# Replacements in a minibinder against PilZ

The target is the pilus assembly protein PilZ from Peribacillus deserti, possibly just one domain of it. The site consists mostly of β-strands, and the binder is a helical minibinder of 66 residues. All structures and effects on binding described here come from computer prediction, not from laboratory tests.

Target sequence: MMKIGDTLTFEPKHSLQPEKYQAMVVEIQDNSLFIDYPVNLETRKTVFLLDGSQMKGSFVGKDNNVYLFDTEVIGRKLANIPMIQLQCPTNDDYIKIQRRQFVRIDAALDVAVHPLHFDFEPFIAVTLDISAGGLCLALPRGAFIPPSAPLMVWLALDMKSGEMQYLKIESKLVRINETATGTRHASIQFSGLTSSEKQYILRYCFERQLEMKKKGL

Starting binder: SESDAQRLVRKIERLARKKGRKKITSRFVFAVPEKLIAAGPPEEELDDKIEEIIEEVLREEEEAAQ

A model of the two together, with the target as the first chain:
Amino acid sequence: MMKIGDTLTFEPKHSLQPEKYQAMVVEIQDNSLFIDYPVNLETRKTVFLLDGSQMKGSFVGKDNNVYLFDTEVIGRKLANIPMIQLQCPTNDDYIKIQRRQFVRIDAALDVAVHPLHFDFEPFIAVTLDISAGGLCLALPRGAFIPPSAPLMVWLALDMKSGEMQYLKIESKLVRINETATGTRHASIQFSGLTSSEKQYILRYCFERQLEMKKKGL
Amino acid sequence: SESDAQRLVRKIERLARKKGRKKITSRFVFAVPEKLIAAGPPEEELDDKIEEIIEEVLREEEEAAQ
């Protein structure tokens, strides 16, 4: 759930004006939440919040879902750094919003990853999962993707008809996670997906889910 | 309509079959774009370059099987 170091986004609860603030969780103690001084996301300037100010807060959890909550400025505290005390929501007070628009399925598909700007060596890999929004792949030993490098992903879909459907999709690297064994997994987001390509991927995912359901998996 | 990716794959498959390869997997198909240089040859040289790469991939497969 919420933890120290999480970034919170706030907006006034009853304001008609769009104003968003950002702050980091500094301390969680009893029923109190402490943040550093918030900054306005548009101006990047520190914001002074009055005691009793009611706000809507949000953060992205470890599960990549958005959690919404209501809170109120209770007071302030000067310790090693200036802090603002907020009413800490209980677990039942969160509204969970699912960020994923597409179902992901486990699938081992062949892919080829190429640079768009010739800044890394292309490589072949196998997916761990796929959705219409992206995929996760196992990085081969020695493969390298520069941060923020745009990618071209070649994807081979093994359709139920037995026909191989090949797609070439502009993409971007979202993150690389290292497992306990030292294997690296790359999460890739599709950025240039045509309607036709999207329908092929969605059909593949549907056929795969149906196949797994028939097998009791 | 057929995508650029599908057209390139059909070209790779056609040229590989011409050289005697009967079963063409996605892993084999992807070896060709992996070996193409970044700038790519002119269109009239593309088939010759792809044939050269297919021969290289077939040679490497034969060596790995020994």

At the start, the binder's first helix lies against target Trp154 and Tyr166 through Lys168. Its second helix runs from target Asp110 toward Pro122. Each round makes replacements in the best design so far and is compared with it.

## Round 1: Q6M

Q: What would you expect Q6M to do to binding strength, if anything?

A: Probably weaken it, according to the prediction. Binder Gln6, in the first helix, hydrogen-bonds to the backbone of target Tyr166. Methionine's side chain cannot donate such a bond, which may matter in this starting design. The variant has no reliable placement on the target.

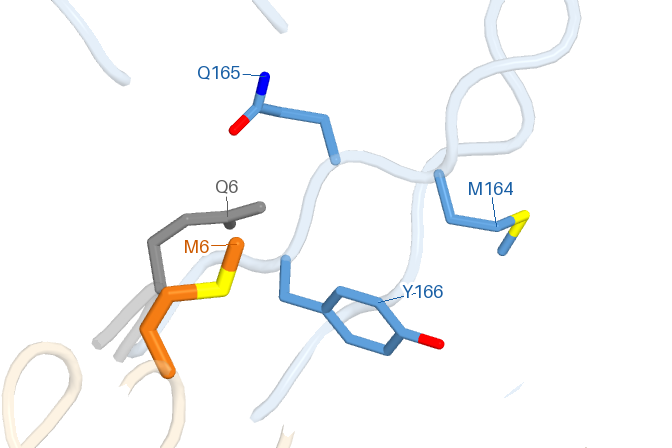
Q6M overlaid on the earlier pose, with the old side chain gray, the new one orange, and target Met164, Gln165 and Tyr166 blue. Only one of the repeated predictions is pictured each time, with dashes for its possible hydrogen bonds; the discussion ignores those that don't recur across predictions.

## Round 2: L8H, V9R and E34D

Q: Should we worry that L8H, V9R and E34D might harm binding?

A: Yes, binding is predicted to worsen, and the pose becomes uncertain. Binder Leu8 and Val9 rest against target Trp154 and Tyr166, respectively, while binder Glu34 meets target Pro122. Making two hydrophobic contacts polar could be costly, but no replacement is tested separately.

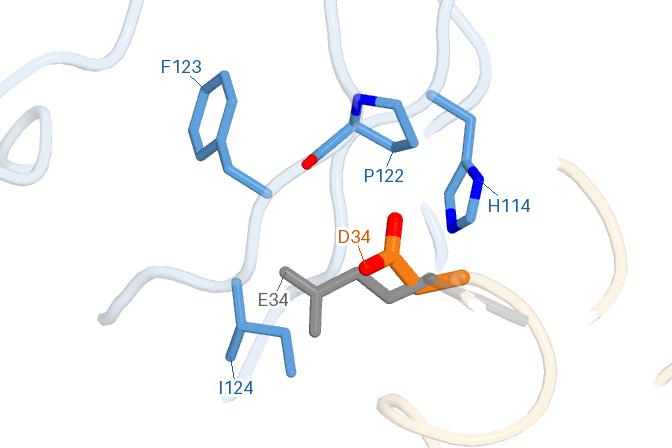
E34D near target His114, Pro122, Phe123 and Ile124.

## Round 3: F30I

Q: Does F30I make this a better binder?

A: No, a worse one in the prediction. Binder Phe30, in the second helix, nestles among target Asp110, Val111, Ala112, Ile124, Trp154, Leu155, Ala156 and Tyr166. The variant cannot be positioned with confidence. Shorter, branched isoleucine probably cannot fill this largely hydrophobic space as the flat ring does.

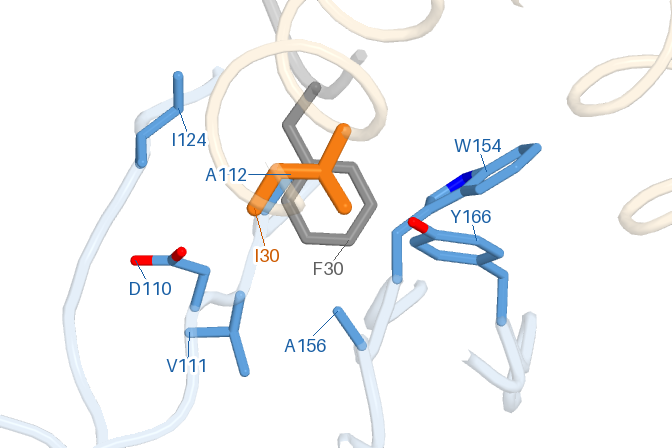
F30I among target Ala112, Ile124, Trp154 and Tyr166.

## Round 4: Q6R, E13D and S26R

Q: How would you expect Q6R, E13D and S26R to affect binding?

A: They are predicted to weaken it, leaving no dependable pose. Binder Gln6 and Ser26 originally hydrogen-bond to target Tyr166 and Asp110, respectively, and binder Glu13 grazes Tyr166. Arginine can pair with aspartate but may be too bulky for serine's place. The individual effects are unresolved here.

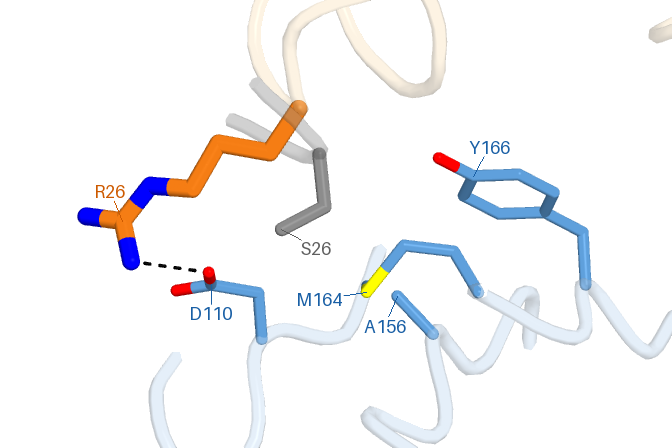
S26R beside target Asp110, Ala156, Met164 and Tyr166.

## Round 5: E13I

Q: Is there reason to fear that E13I hurts binding?

A: Yes, predicted binding declines, and the binder's placement becomes unclear. Binder Glu13, in the first helix, only brushes target Tyr166, so its contacts do not explain the result.

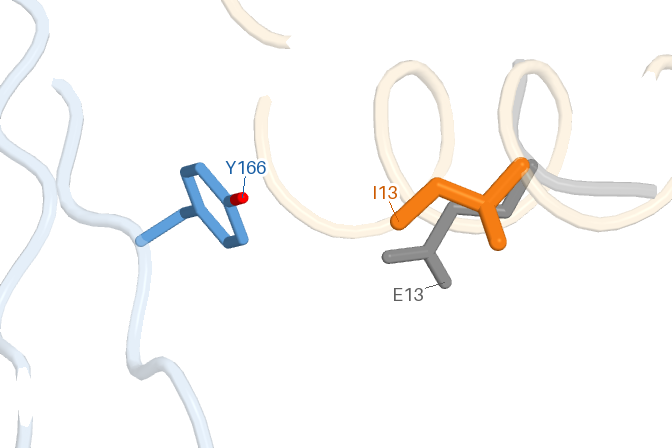
E13I overlaid on the earlier pose, near target Tyr166.

## Round 6: A38L

Q: Does A38L improve this binder?

A: No, predicted binding is about the same. Neither alanine nor leucine at this spot in the binder's second helix holds a lasting contact, so the added hydrophobic surface apparently goes unused.

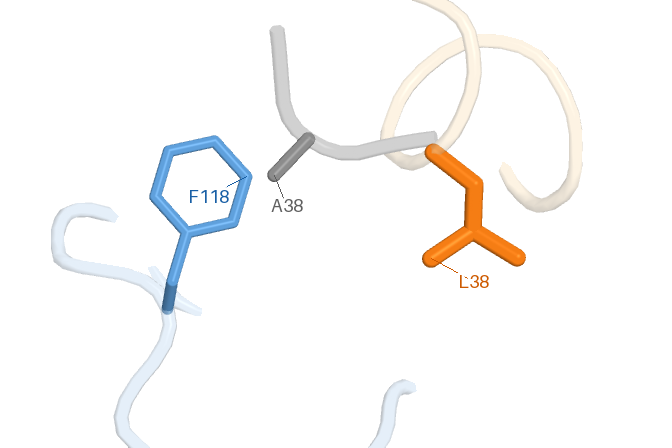
A38L with target Phe118.

## Round 7: E13D

Q: What, if anything, should E13D do to binding?

A: It is predicted to weaken it, with no trustworthy pose. Aspartate keeps the charge of binder Glu13, whose contact with target Tyr166 is faint. Like isoleucine, it favors helices less than glutamate does, so the cause might lie within the binder.

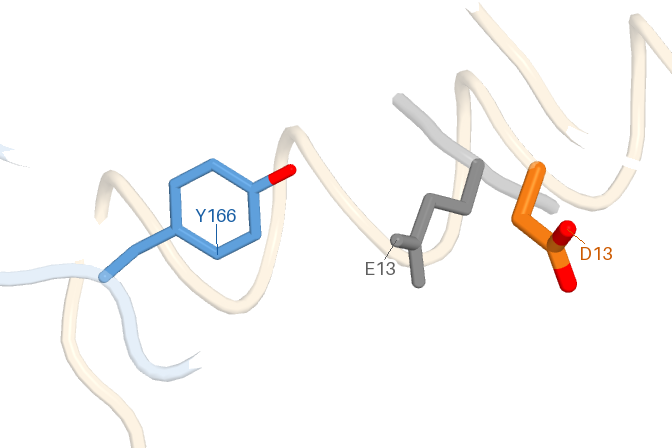
E13D overlaid on the earlier pose, near target Tyr166.

## Round 8: S3I, T25I and F30L

Q: Should we worry that S3I, T25I and F30L might damage binding?

A: Yes, the prediction is for poorer binding and an unsettled pose. Binder Ser3 and Thr25, both in loops, only skim target Tyr166. Losing the extensively contacted ring of binder Phe30 is a plausible cause, though leucine is not tested alone.

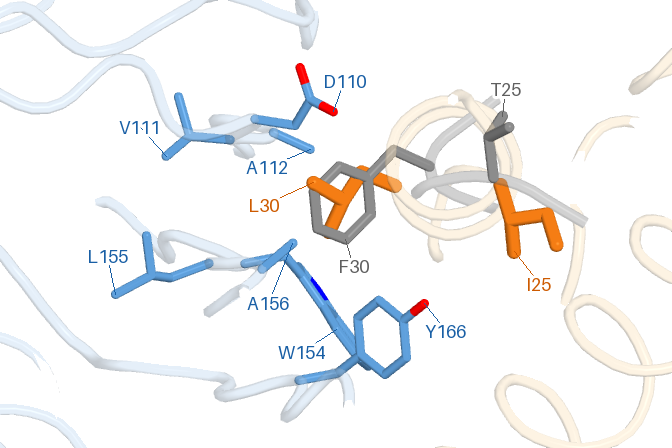
F30L and T25I near target Asp110, Ala112, Trp154 and Tyr166.

## Round 9: F30G

Q: Does F30G make for a better binder?

A: No, the prediction makes it a worse one, with no clear placement. Glycine removes the whole side chain of binder Phe30, presumably vacating the space between target Ile124, Trp154 and Tyr166. It also tends to loosen helices.

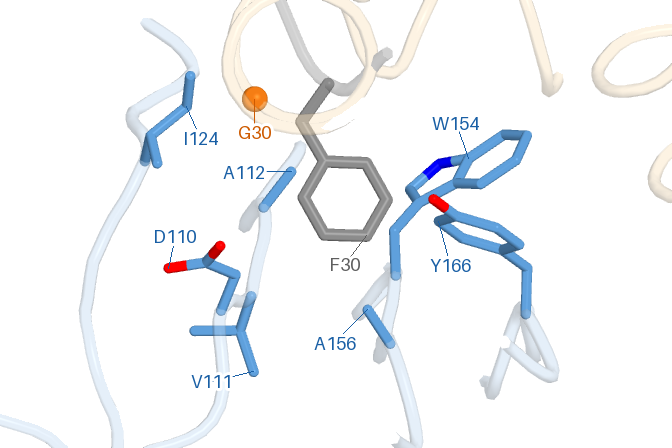
F30G overlaid on the earlier pose, among target Ala112, Ile124, Trp154 and Tyr166.

## Round 10: A5M

Q: What effect would you expect A5M to have on binding?

A: Probably a weakening, the prediction says, and the pose is in doubt. Binder Ala5, in the first helix, sits against target Trp154, Leu167 and Lys168, where methionine may lack room. The starting design remains the best design so far.

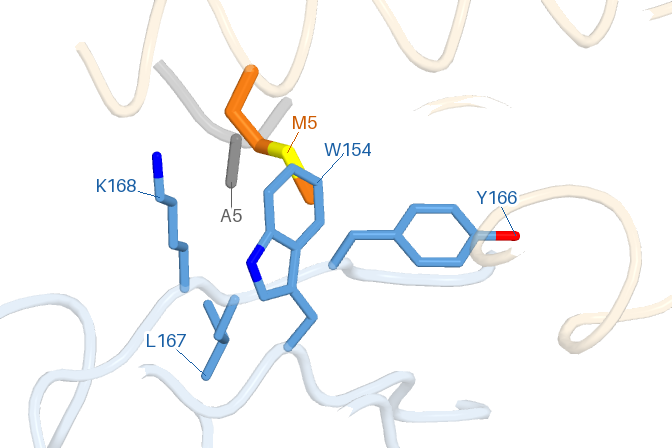
A5M beside target Trp154, Tyr166, Leu167 and Lys168.

## Round 11: P33L, E34S and D48A

Q: Is there reason to worry that P33L, E34S and D48A harm binding?

A: No, they are predicted to enhance it greatly. In the binder's second helix, Pro33 only grazes target His114, whereas Leu33 settles against target Trp154. Leucine offers that ring a hydrophobic partner and suits a helix better than proline.

Binder Ser34 gives up glutamate's firmer contact with target Pro122, just brushing it and His114. Binder position 48, in the third helix, has no lasting contact before or after, and binder Ala5 loses target Lys168. No single replacement can be credited, and all three carry forward in the new best design so far.

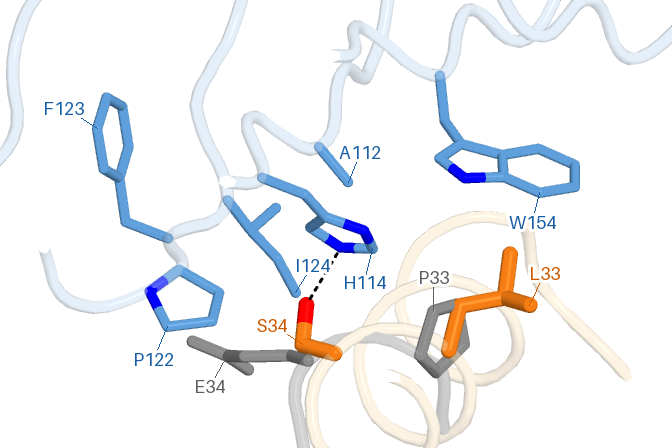
E34S and P33L near target His114, Pro122, Ile124 and Trp154.

## Round 12: Q6R, E13L and R27I

Q: Do Q6R, E13L and R27I make this a better binder?

A: No, a far worse one by prediction. Binder Ile27 still touches target Asp110 but cannot form arginine's salt bridge. Binder Arg6 loses the hydrogen bond to target Tyr166 and only skims Gln165, Ser196 and Tyr200, while binder Leu13 has no steady partner.

Binder Glu2 gains hydrogen bonds to target Thr194 and Ser196, and binder Ala5 regains target Lys168. The lost polar pairings may outweigh these gains, though the replacements cannot be judged separately.

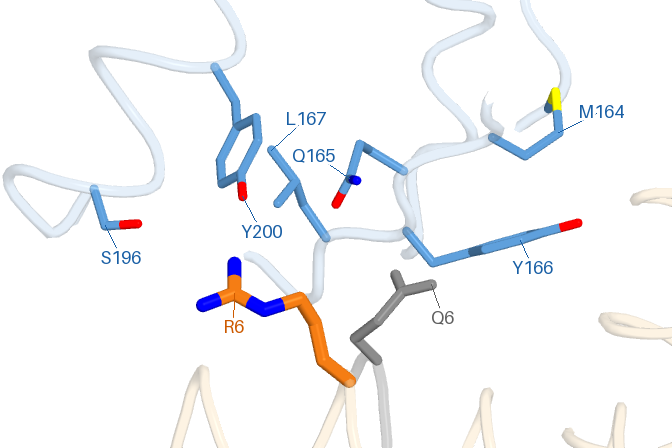
Q6R with target Gln165, Tyr166, Ser196 and Tyr200.

## Round 13: Q6L, A31E and S34F

Q: What would you expect from Q6L, A31E and S34F?

A: Weaker predicted binding. Binder Leu6 trades the hydrogen bond to target Tyr166 for contact with Gln165. Binder Glu31 presses on target Ile124, which alanine only grazes, putting a charge beside a hydrophobic group. Binder Phe34 spreads across target Ala112, His114, Pro122, Phe123 and Ile124.

Binder Ala5, Val9 and Arg10 also gain target Lys168, Trp154 and a salt bridge to Glu163, respectively. More contact does not ensure a better prediction, and the cause of the decline is unresolved.

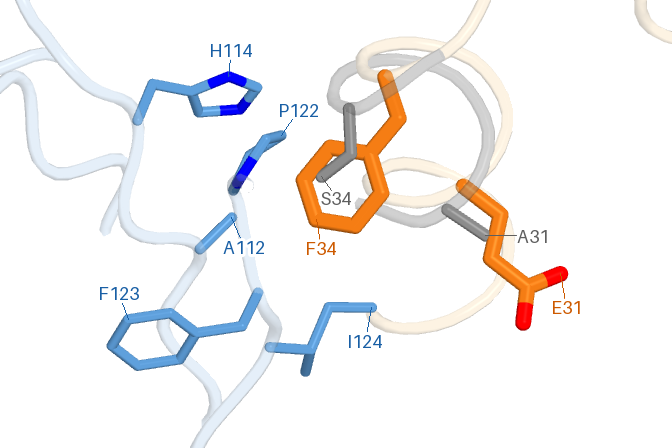
S34F and A31E beside target Ala112, His114, Pro122, Phe123 and Ile124.

## Round 14: S34I

Q: Should we be concerned that S34I might hurt binding?

A: No, it is predicted to strengthen it. Binder Ser34 makes only glancing contact with target His114 and Pro122, whereas isoleucine fits against Pro122, Phe123 and Ile124. A branched hydrophobic side chain seems to suit this nonpolar patch. Binder Arg27 also gains a backbone hydrogen bond with target Asp110. S34I joins the best design so far.

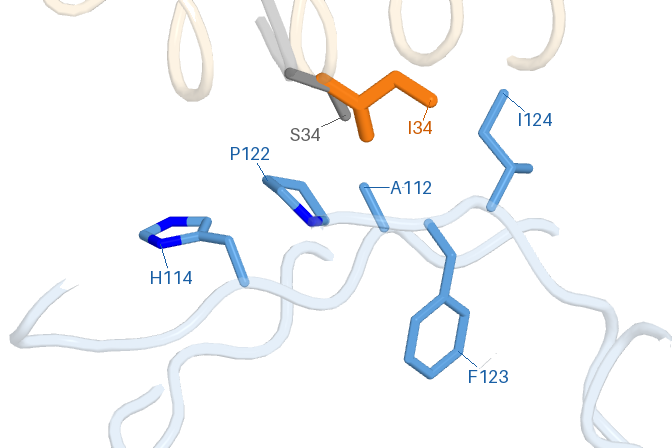
S34I beside target His114, Pro122, Phe123 and Ile124.

## Round 15: Q6M

Q: Does Q6M make the current design a better binder?

A: No, predicted binding is much the same, so it is not kept. Binder Gln6 now leans on target Tyr166 without the hydrogen bond. Methionine keeps that contact and adds target Gln165, while binder Arg27 loses its close packing with target Asp110. Unlike in round 1, there is no Gln6 hydrogen bond to forfeit, which may explain the tolerance.

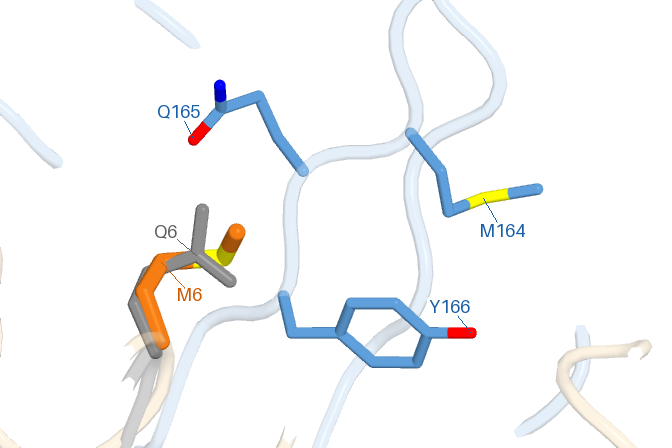
Q6M beside target Met164, Gln165 and Tyr166.

## Round 16: L33R

Q: What would you expect L33R to do to binding?

A: Weaken it severely, according to the prediction, which no longer places the binder with confidence. Binder Leu33 rests against target Trp154. Arginine can stack with aromatic rings, but its length and charge probably fit poorly here.

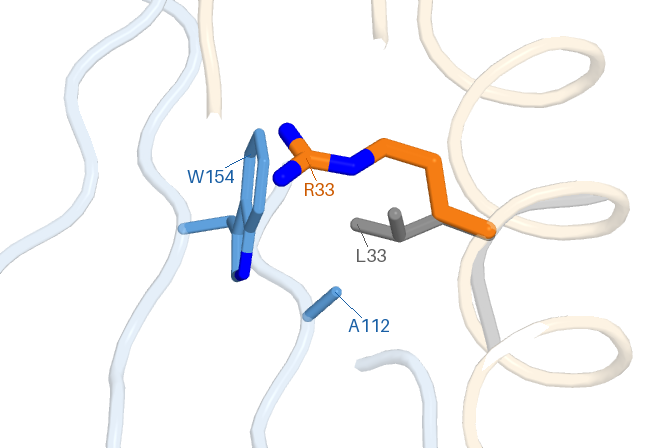
L33R overlaid on the earlier pose, beside target Ala112 and Trp154.

## Round 17: A38K

Q: Is there cause to worry that A38K harms binding?

A: No, it seems to leave predicted binding alone, and it is not kept. Binder Ala38 has no steady partner, while lysine forms a salt bridge with target Glu121 and touches Pro122. Water may compete with this peripheral pairing, leaving little net gain.

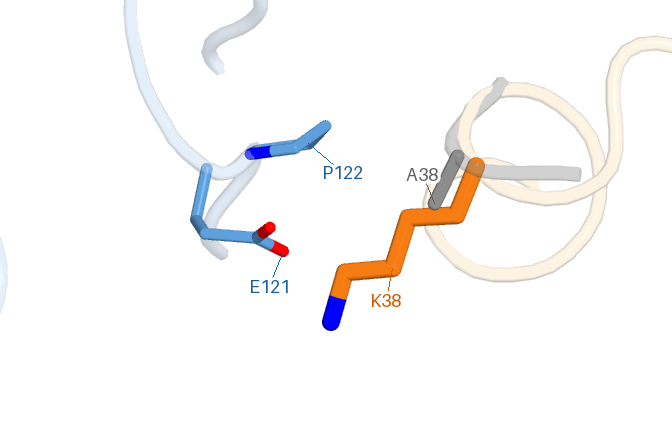
A38K beside target Glu121 and Pro122.

## What this target wants from a binder

The best design overall comes from round 14 and differs from the start by P33L, E34I and D48A. Its predicted binding is far better, and its interface is modelled with confidence.

Final binder: SESDAQRLVRKIERLARKKGRKKITSRFVFAVLIKLIAAGPPEEELDAKIEEIIEEVLREEEEAAQ

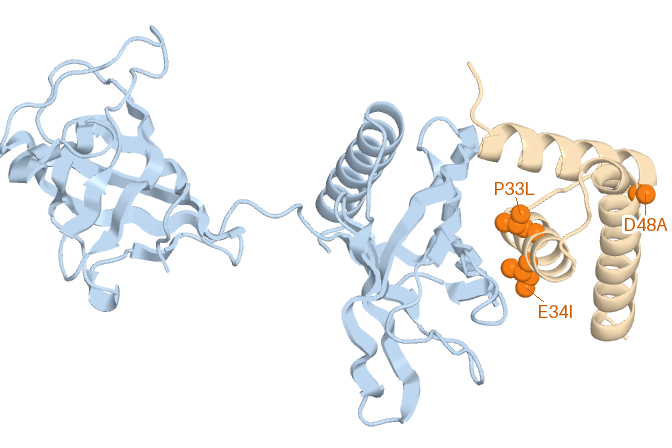
The final complex, with the target pale blue, the binder pale orange, and side chains that differ from the start as orange spheres.

The predictions favor a hydrophobic face on the binder's second helix. It has aromatic Phe30 among target Ala112, Ile124, Trp154 and Tyr166, Leu33 against target Trp154, and Ile34 over target Pro122 through Ile124. Binder Val29 and Ile37 extend this face to target Tyr166 and His114.

Beside it, binder Ser26 and Arg27 give target Asp110 a hydrogen bond and a salt bridge, although neither is tested alone. In the binder's first helix, small Ala5 and hydrophobic Leu8 meet target Trp154, while Gln6 and Val9 meet target Tyr166.

The predictions argue against shrinking binder Phe30 or putting arginine at position 33. In the starting design, they also disfavor methionine at position 5 and isoleucine or aspartate at position 13. Tolerance for methionine at position 6 depends on the rest of the design, and neither leucine nor lysine at position 38 brings a clear predicted benefit.